Side-chain swaps in a minibinder against a Carboxydothermus PIN domain protein

The target is a PIN domain protein from Carboxydothermus, and the sequence used may represent only one domain of it.

Target sequence: MDNQNTFLKFLIDSCIFIDFFADRLSSLEKQNLYTIFEQGLVSTSVIVCHEVLFGIQNKKLKSKVLSLFEKIEIIPVTIDISILASEIRKQNKNLGHNLSLPDSLIAASAQINNYWVITNNKKDFSSVKAITLLELK

Starting binder sequence: QKKKTLEETSPEELLRLARALIEALDRGINKMKEVIREAEETGDTTALRAFLQAARDHVRRLRGED

Structure prediction before any mutation:
Amino acid sequence: MDNQNTFLKFLIDSCIFIDFFADRLSSLEKQNLYTIFEQGLVSTSVIVCHEVLFGIQNKKLKSKVLSLFEKIEIIPVTIDISILASEIRKQNKNLGHNLSLPDSLIAASAQINNYWVITNNKKDFSSVKAITLLELK
Amino acid sequence: QKKKTLEETSPEELLRLARALIEALDRGINKMKEVIREAEETGDTTALRAFLQAARDHVRRLRGED
């Protein structure tokens, strides 16, 4: 089914959250992330939620991150997303690239919804042509 | 700025960073609700269109070298 939504959103990849909370983003990268969030058009994948939460030991941070996830769109893994992710992953394998299962699901989520992916691992998605990939620079 | 992990960031700094991001998001959500409400109540979509265009403009800035 084609996506007929009128709103485009940013889809935030796991590495962005992890680098932000580990204070690994530069001042410019942080400012660009704040600008994205100030536009309120923010989503992520349920796969990203898993990856971020798996990495958190601190209870207070976990609680704050959960409260953040409650305020944004969390894209589930639907059958349509799984099918598209399989196709993307196979196409990448045919080009000699081993796109991970999580990355294929993230790419498919963005493609189906026509969302802009924010990631600092743009190269990991470089064979995925139907989505817009943005680094925080 | 390298090799820092979530475990190495002090709890105080982690909470400050999380709070700052949530506050930025809250500002965005509130602005979006405001411009949507204006469009629904008045039929004037000027502010809504400007709000959505700002996101596209930011995308263009991020892509500038691509």

All structures and outcomes described here are computed, so each verdict reflects a prediction rather than a measured affinity.

The first variant carries the swap R27H in helix 1 of the binder. In the starting design, which serves as the initial reference, R27 lies against target E38 and forms a salt bridge with it. The variant is predicted to bind far more weakly and is set aside. It cannot be placed reliably on the target, so the histidine's contacts are unknown. Being shorter than arginine and mostly uncharged, histidine probably cannot maintain the pairing with the glutamate.

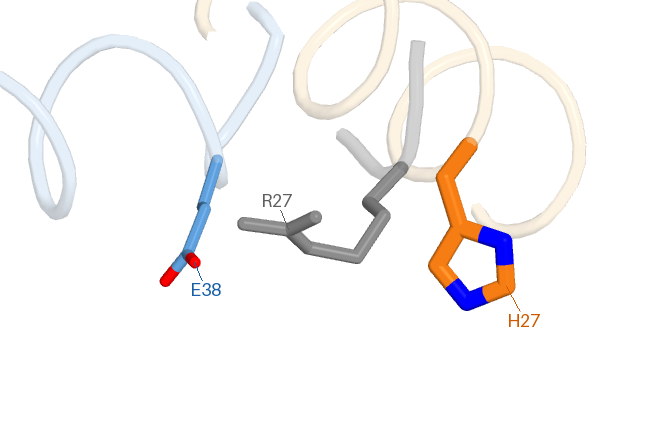
R27H beside target E38, with the variant laid onto the reference pose, the old side chain in gray, the new one in orange and the target in blue. These views use one predicted model apiece and draw its polar contacts as dashes; some don't hold up in repeat predictions, and the text doesn't count them.

L14F alters a leucine early in helix 1 that rests against target F21 and L61. The modelled interface improves, and this variant becomes the reference. The phenylalanine keeps those partners and also reaches target I56 and V65, which suggests that it covers this hydrophobic patch more fully. Adjustments nearby may contribute as well: binder T9 gains a hydrogen bond to the backbone of target F21, and binder L15 now meets target L61 and K64.

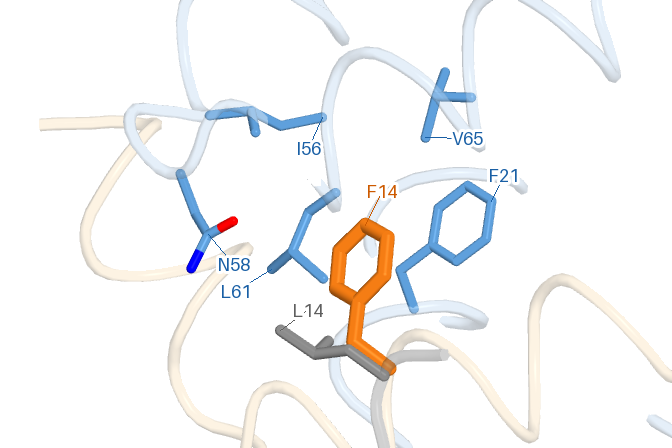
L14F among target F21, I56, N58, L61 and V65.

With F14 in place, K2R exchanges one basic residue for another in the binder's N-terminal loop, where the lysine has no stable partner on the target. Predicted affinity is essentially unchanged, and the swap is not kept. The arginine only grazes target C15, I18 and N121, apparently too lightly to matter.

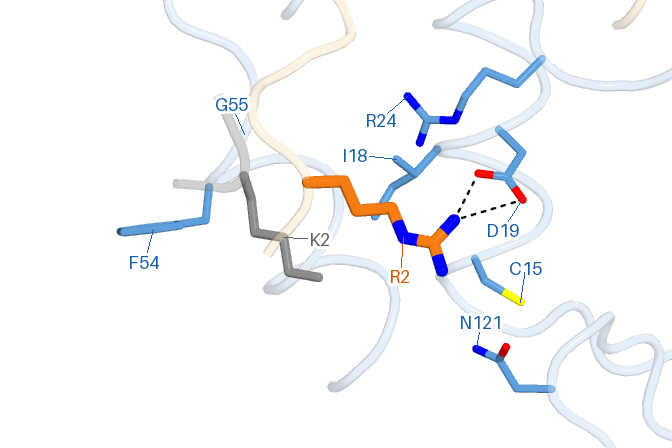
K2R with nearby target residues, including C15, I18, D19 and N121.

In helix 2, V59F enlarges a valine that sits against target F10, W116 and L134. The variant comes out level in the prediction, so valine stays. The ring extends the contacts to target L8, T35, I36 and Q39, but binder A55 loses target F10 and W116, and binder R56 also leaves W116. The extra bulk seems to redistribute the packing without a net benefit.

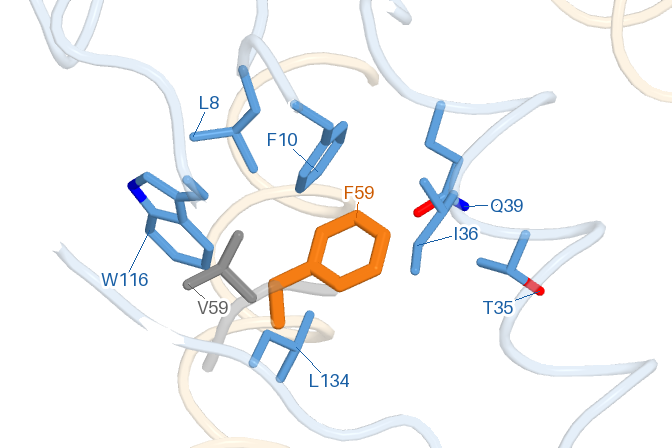
V59F surrounded by target L8, F10, T35, I36, Q39, W116 and L134.

F51L removes an aromatic ring from helix 2, where it leans on target Q39. The modelled interface holds steady, and the reference is retained. The leucine makes only glancing contact with target Q39 and L41, while binder A24 picks up target E38. The ring's contact with a polar glutamine probably contributes little in this reference.

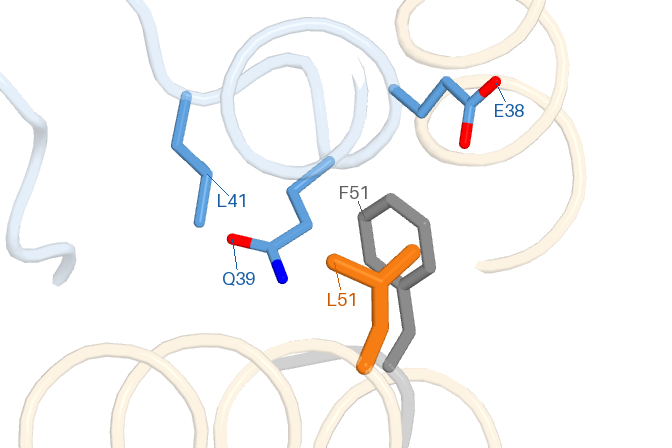
F51L near target E38, Q39 and L41.

L25P replaces a helix 1 leucine that nestles among target F37, V42, K71 and I72. Predicted affinity falls sharply, and the swap is dropped. No dependable bound arrangement emerges from which to read new contacts. Proline lacks both the reach of leucine and the amide hydrogen needed for helical hydrogen bonding, so it may leave this largely hydrophobic site unfilled while also distorting the helix.

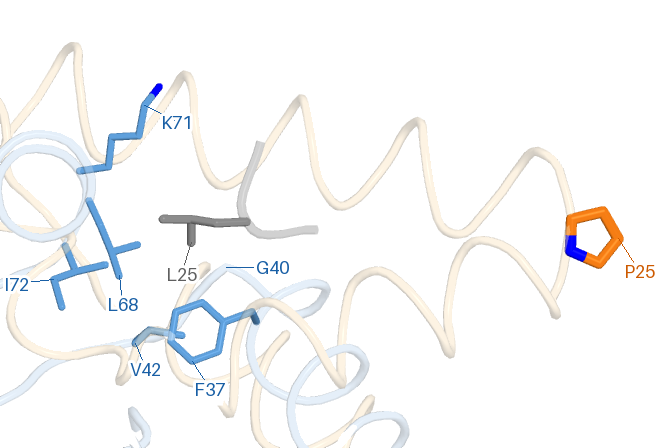
L25P laid onto the reference pose, with target F37, V42, L68, K71 and I72.

F14N puts a small polar amide in place of the phenylalanine that contacts target F21, I56, L61 and V65. The variant is predicted to bind about as tightly as the reference, which keeps F14. Asparagine gives up I56 and V65, yet still touches F21 and L61 and adds a hydrogen bond to the F21 backbone. Binder K4 gains a salt bridge to target D19 and binder E8 a hydrogen bond to the backbone of target Q57, although binder T9 loses its bond to F21. Polar contacts may therefore compensate for lost packing, and hydrophobic size alone does not explain this position.

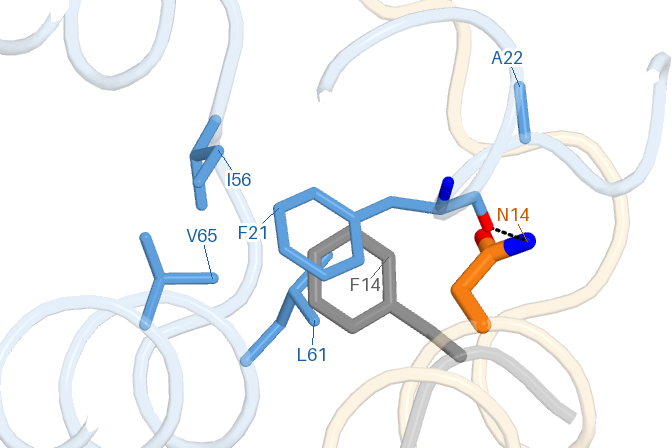
F14N with target F21, A22, I56, L61 and V65.

I22E introduces a negative charge into helix 1, where isoleucine lies against target K64, L68 and K71. The prediction shows no appreciable change, and isoleucine is retained. The glutamate forms salt bridges with K64 and K71 while staying in contact with L68. Lysine has a long hydrocarbon stem and a charged tip, which may explain why this site accepts a hydrophobic and an acidic partner equally well.

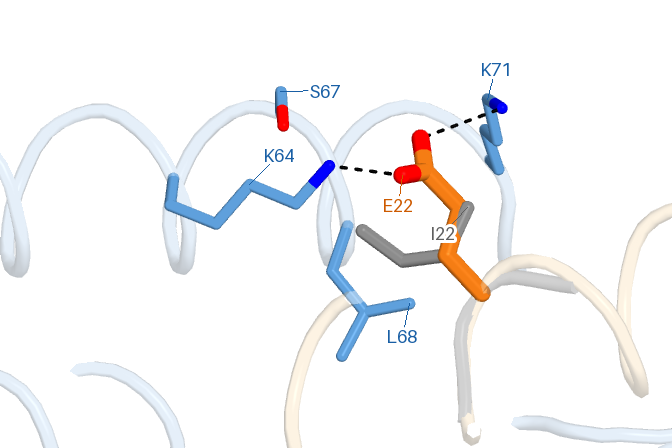
I22E facing target K64, S67, L68 and K71.

L25D also introduces an acid, here replacing the leucine held by target F37, V42, K71 and I72. The result is a much poorer predicted binder, and it is discarded. Its position on the target is too uncertain to assign contacts. Despite the nearby lysine, burying a short carboxylate among nonpolar groups is likely to be costly. Together with L25P, this suggests a need for a hydrophobic residue that also favors a helix.

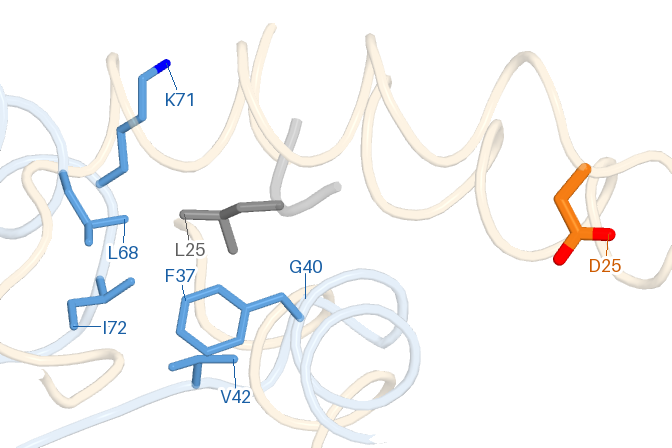
L25D superimposed on the reference pose, with target F37, G40, V42, K71 and I72.

At the start of helix 1, P11T replaces a proline that just brushes target N58 and L61. The variant comes out neither ahead nor behind in the prediction and is not adopted. Threonine skims the same residues, as might be expected of a position at the rim of the interface.

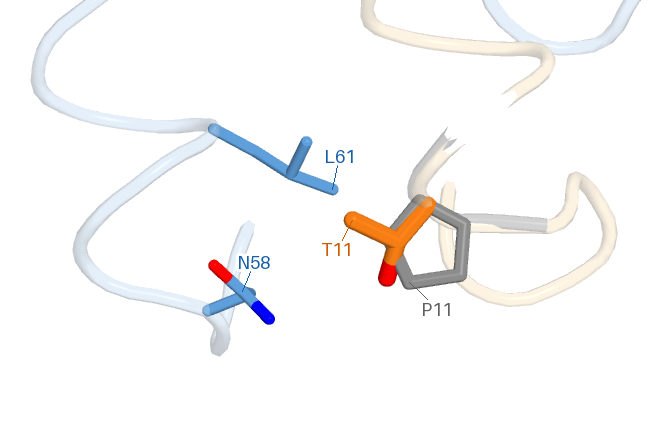
P11T next to target N58 and L61.

L21P changes a helix 1 leucine in contact with target F20, L33, Y34 and F37. The modelled interface deteriorates severely, so leucine remains. Proline still meets the aromatic residues but no longer reaches L33. Further away, binder L15 loses target K60 and L61, and binder L6 loses target G55, while some other contacts form. These shifts seem modest for so large a decline, and strain from a proline inside the helix is a plausible additional cause.

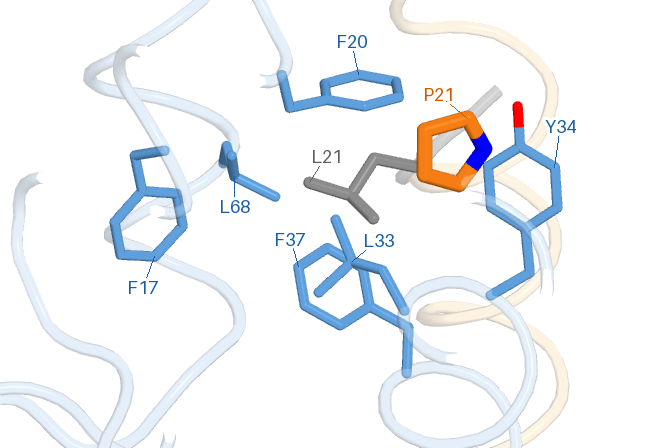
L21P among target F17, F20, L33, Y34, F37 and L68.

R27L substitutes a nonpolar side chain for the arginine that forms a salt bridge with target E38. This variant comes out far behind in the prediction and is rejected. As with histidine, no trustworthy placement on the target is found. Because leucine suits a helix well, the simplest inference from both swaps is that the long, positively charged side chain is needed opposite E38.

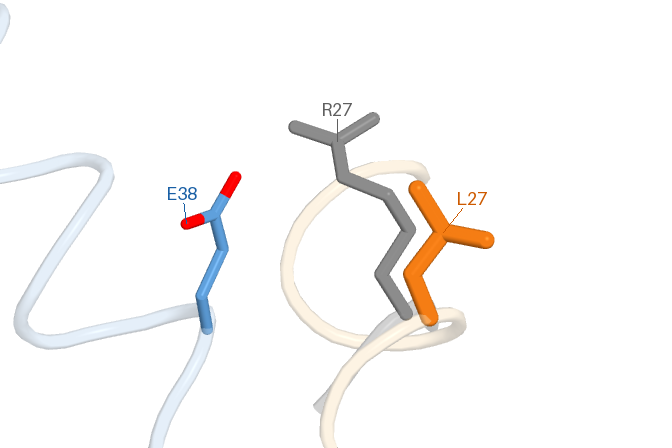
R27L laid onto the reference pose beside target E38.

V59P places a proline late in helix 2, where valine meets target F10, W116 and L134. Predicted affinity stays about the same, and the reference stands. Proline keeps F10 and W116 but loses L134. Binder A55 withdraws from target F10 and W116, and binder R56 shifts from W116 to target Q4 and L8. Proline may be tolerated here because it is nonpolar and lies near the chain's end, where a disturbance would affect less of the interface.

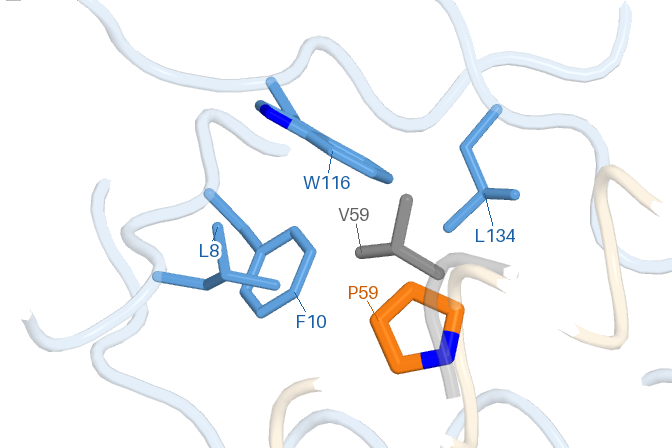
V59P with target L8, F10, W116 and L134.

T9V removes the hydroxyl from a loop threonine that hydrogen bonds to the backbone of target F21 and lies against target A22 and D23. The variant is an equivalent predicted binder and is not carried forward. Valine retains only the contact with A22, while binder R27 settles more closely against target E38. The hydrogen bond thus appears dispensable.

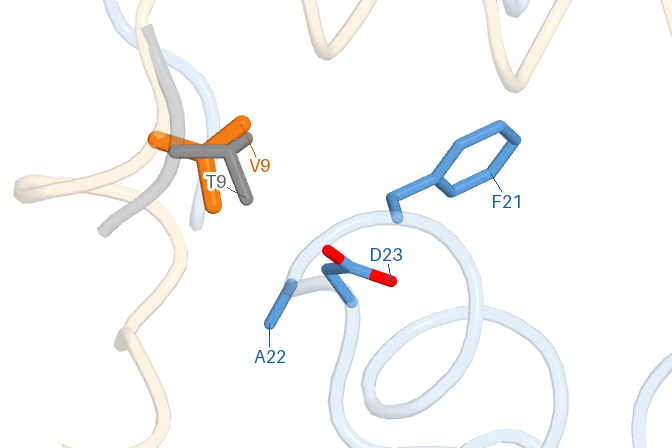
T9V alongside target F21, A22 and D23.

K3R changes a lysine in the N-terminal loop that makes no lasting contact with the target. The modelled interface is no better and no worse, and lysine is kept. Arginine likewise finds no steady partner, presumably because this part of the loop remains exposed to solvent.

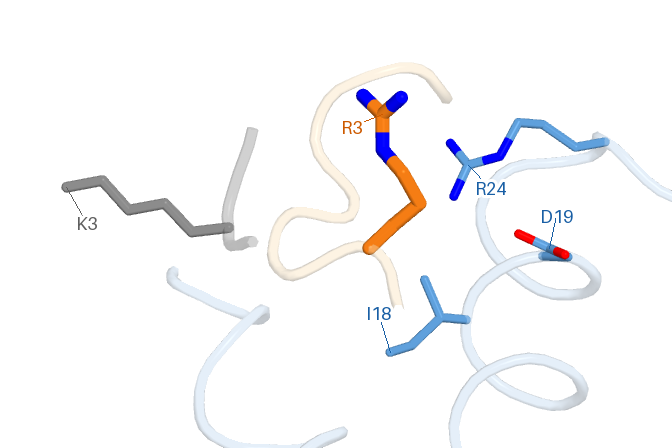
K3R with the reference binder laid onto the new pose, near target I18, D19 and R24.

L52Q replaces a helix 2 leucine, which rests on target F7, with a polar residue of similar size. The variant is predicted to bind more tightly and becomes the reference, carrying both F14 and Q52. Glutamine preserves the contact with F7 and forms hydrogen bonds to the side chain and backbone of target T6. Binder L21 also gains target F17, whereas binder A18 loses target K64 and binder A55 loses target F10 and W116. The likely advantage is that glutamine's stem can still lie against the ring while its amide engages polar groups that leucine cannot.

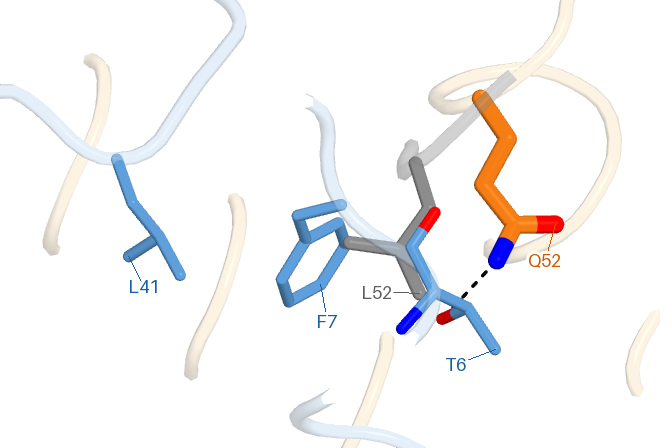
L52Q beside target T6, F7 and L41.

T5Q lengthens a loop residue that has only faint contact with target A22 and R24. Predicted affinity scarcely moves, and the swap is left out. The glutamine has no persistent target partner. Binder E8 gains a salt bridge with target R24 and binder T9 meets target A22 and D23, while binder Q52 loses its bond to the target T6 backbone and binder L62 loses target L136. These changes may roughly cancel.

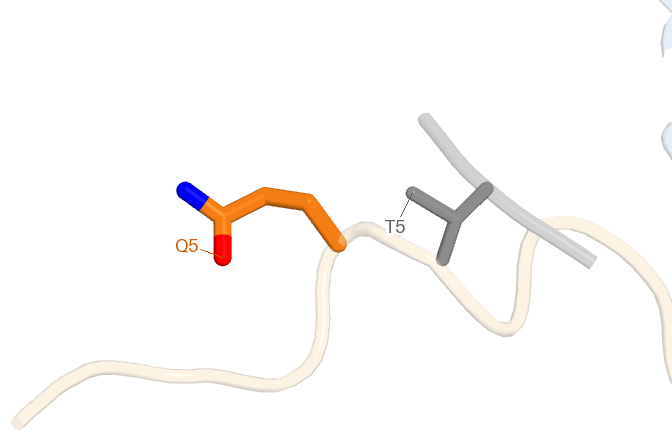
T5Q with the reference binder laid onto the new pose and no target residue close enough to be drawn.

The best design overall is L14F/L52Q, which is predicted to bind far more tightly than the starting design and has a confidently modelled interface.

Final binder sequence: QKKKTLEETSPEEFLRLARALIEALDRGINKMKEVIREAEETGDTTALRAFQQAARDHVRRLRGED

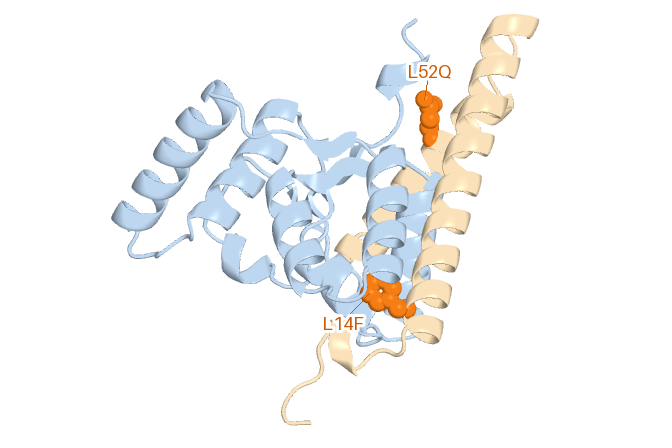
The whole final complex, with the target in pale blue, the binder in pale orange and the side chains of L14F/L52Q as orange spheres.

Against this target, the predictions favor an unbroken helix 1 with a hydrophobic face. Binder L21 sits among target F17, F20, L33, Y34 and F37, and binder L25 among target F37, V42, K71 and I72, with binder R27 alongside to pair with target E38. They strongly disfavor proline at binder position 21 or 25, aspartate at 25, and histidine or leucine at 27. At binder position 14, phenylalanine is preferred to leucine for the patch around target F21 and L61, although asparagine, with its hydrogen bond to the target backbone, does about as well as phenylalanine.

On helix 2, the predictions favor glutamine over leucine at position 52, where it can both rest on target F7 and hydrogen bond to target T6. Other binder positions are more permissive: 59 accepts nonpolar residues of quite different shapes, 51 accepts phenylalanine or leucine, and on helix 1, position 22 accepts isoleucine or glutamate between the target lysines. The swaps tried in the N-terminal loop and at position 11 offer no predicted advantage.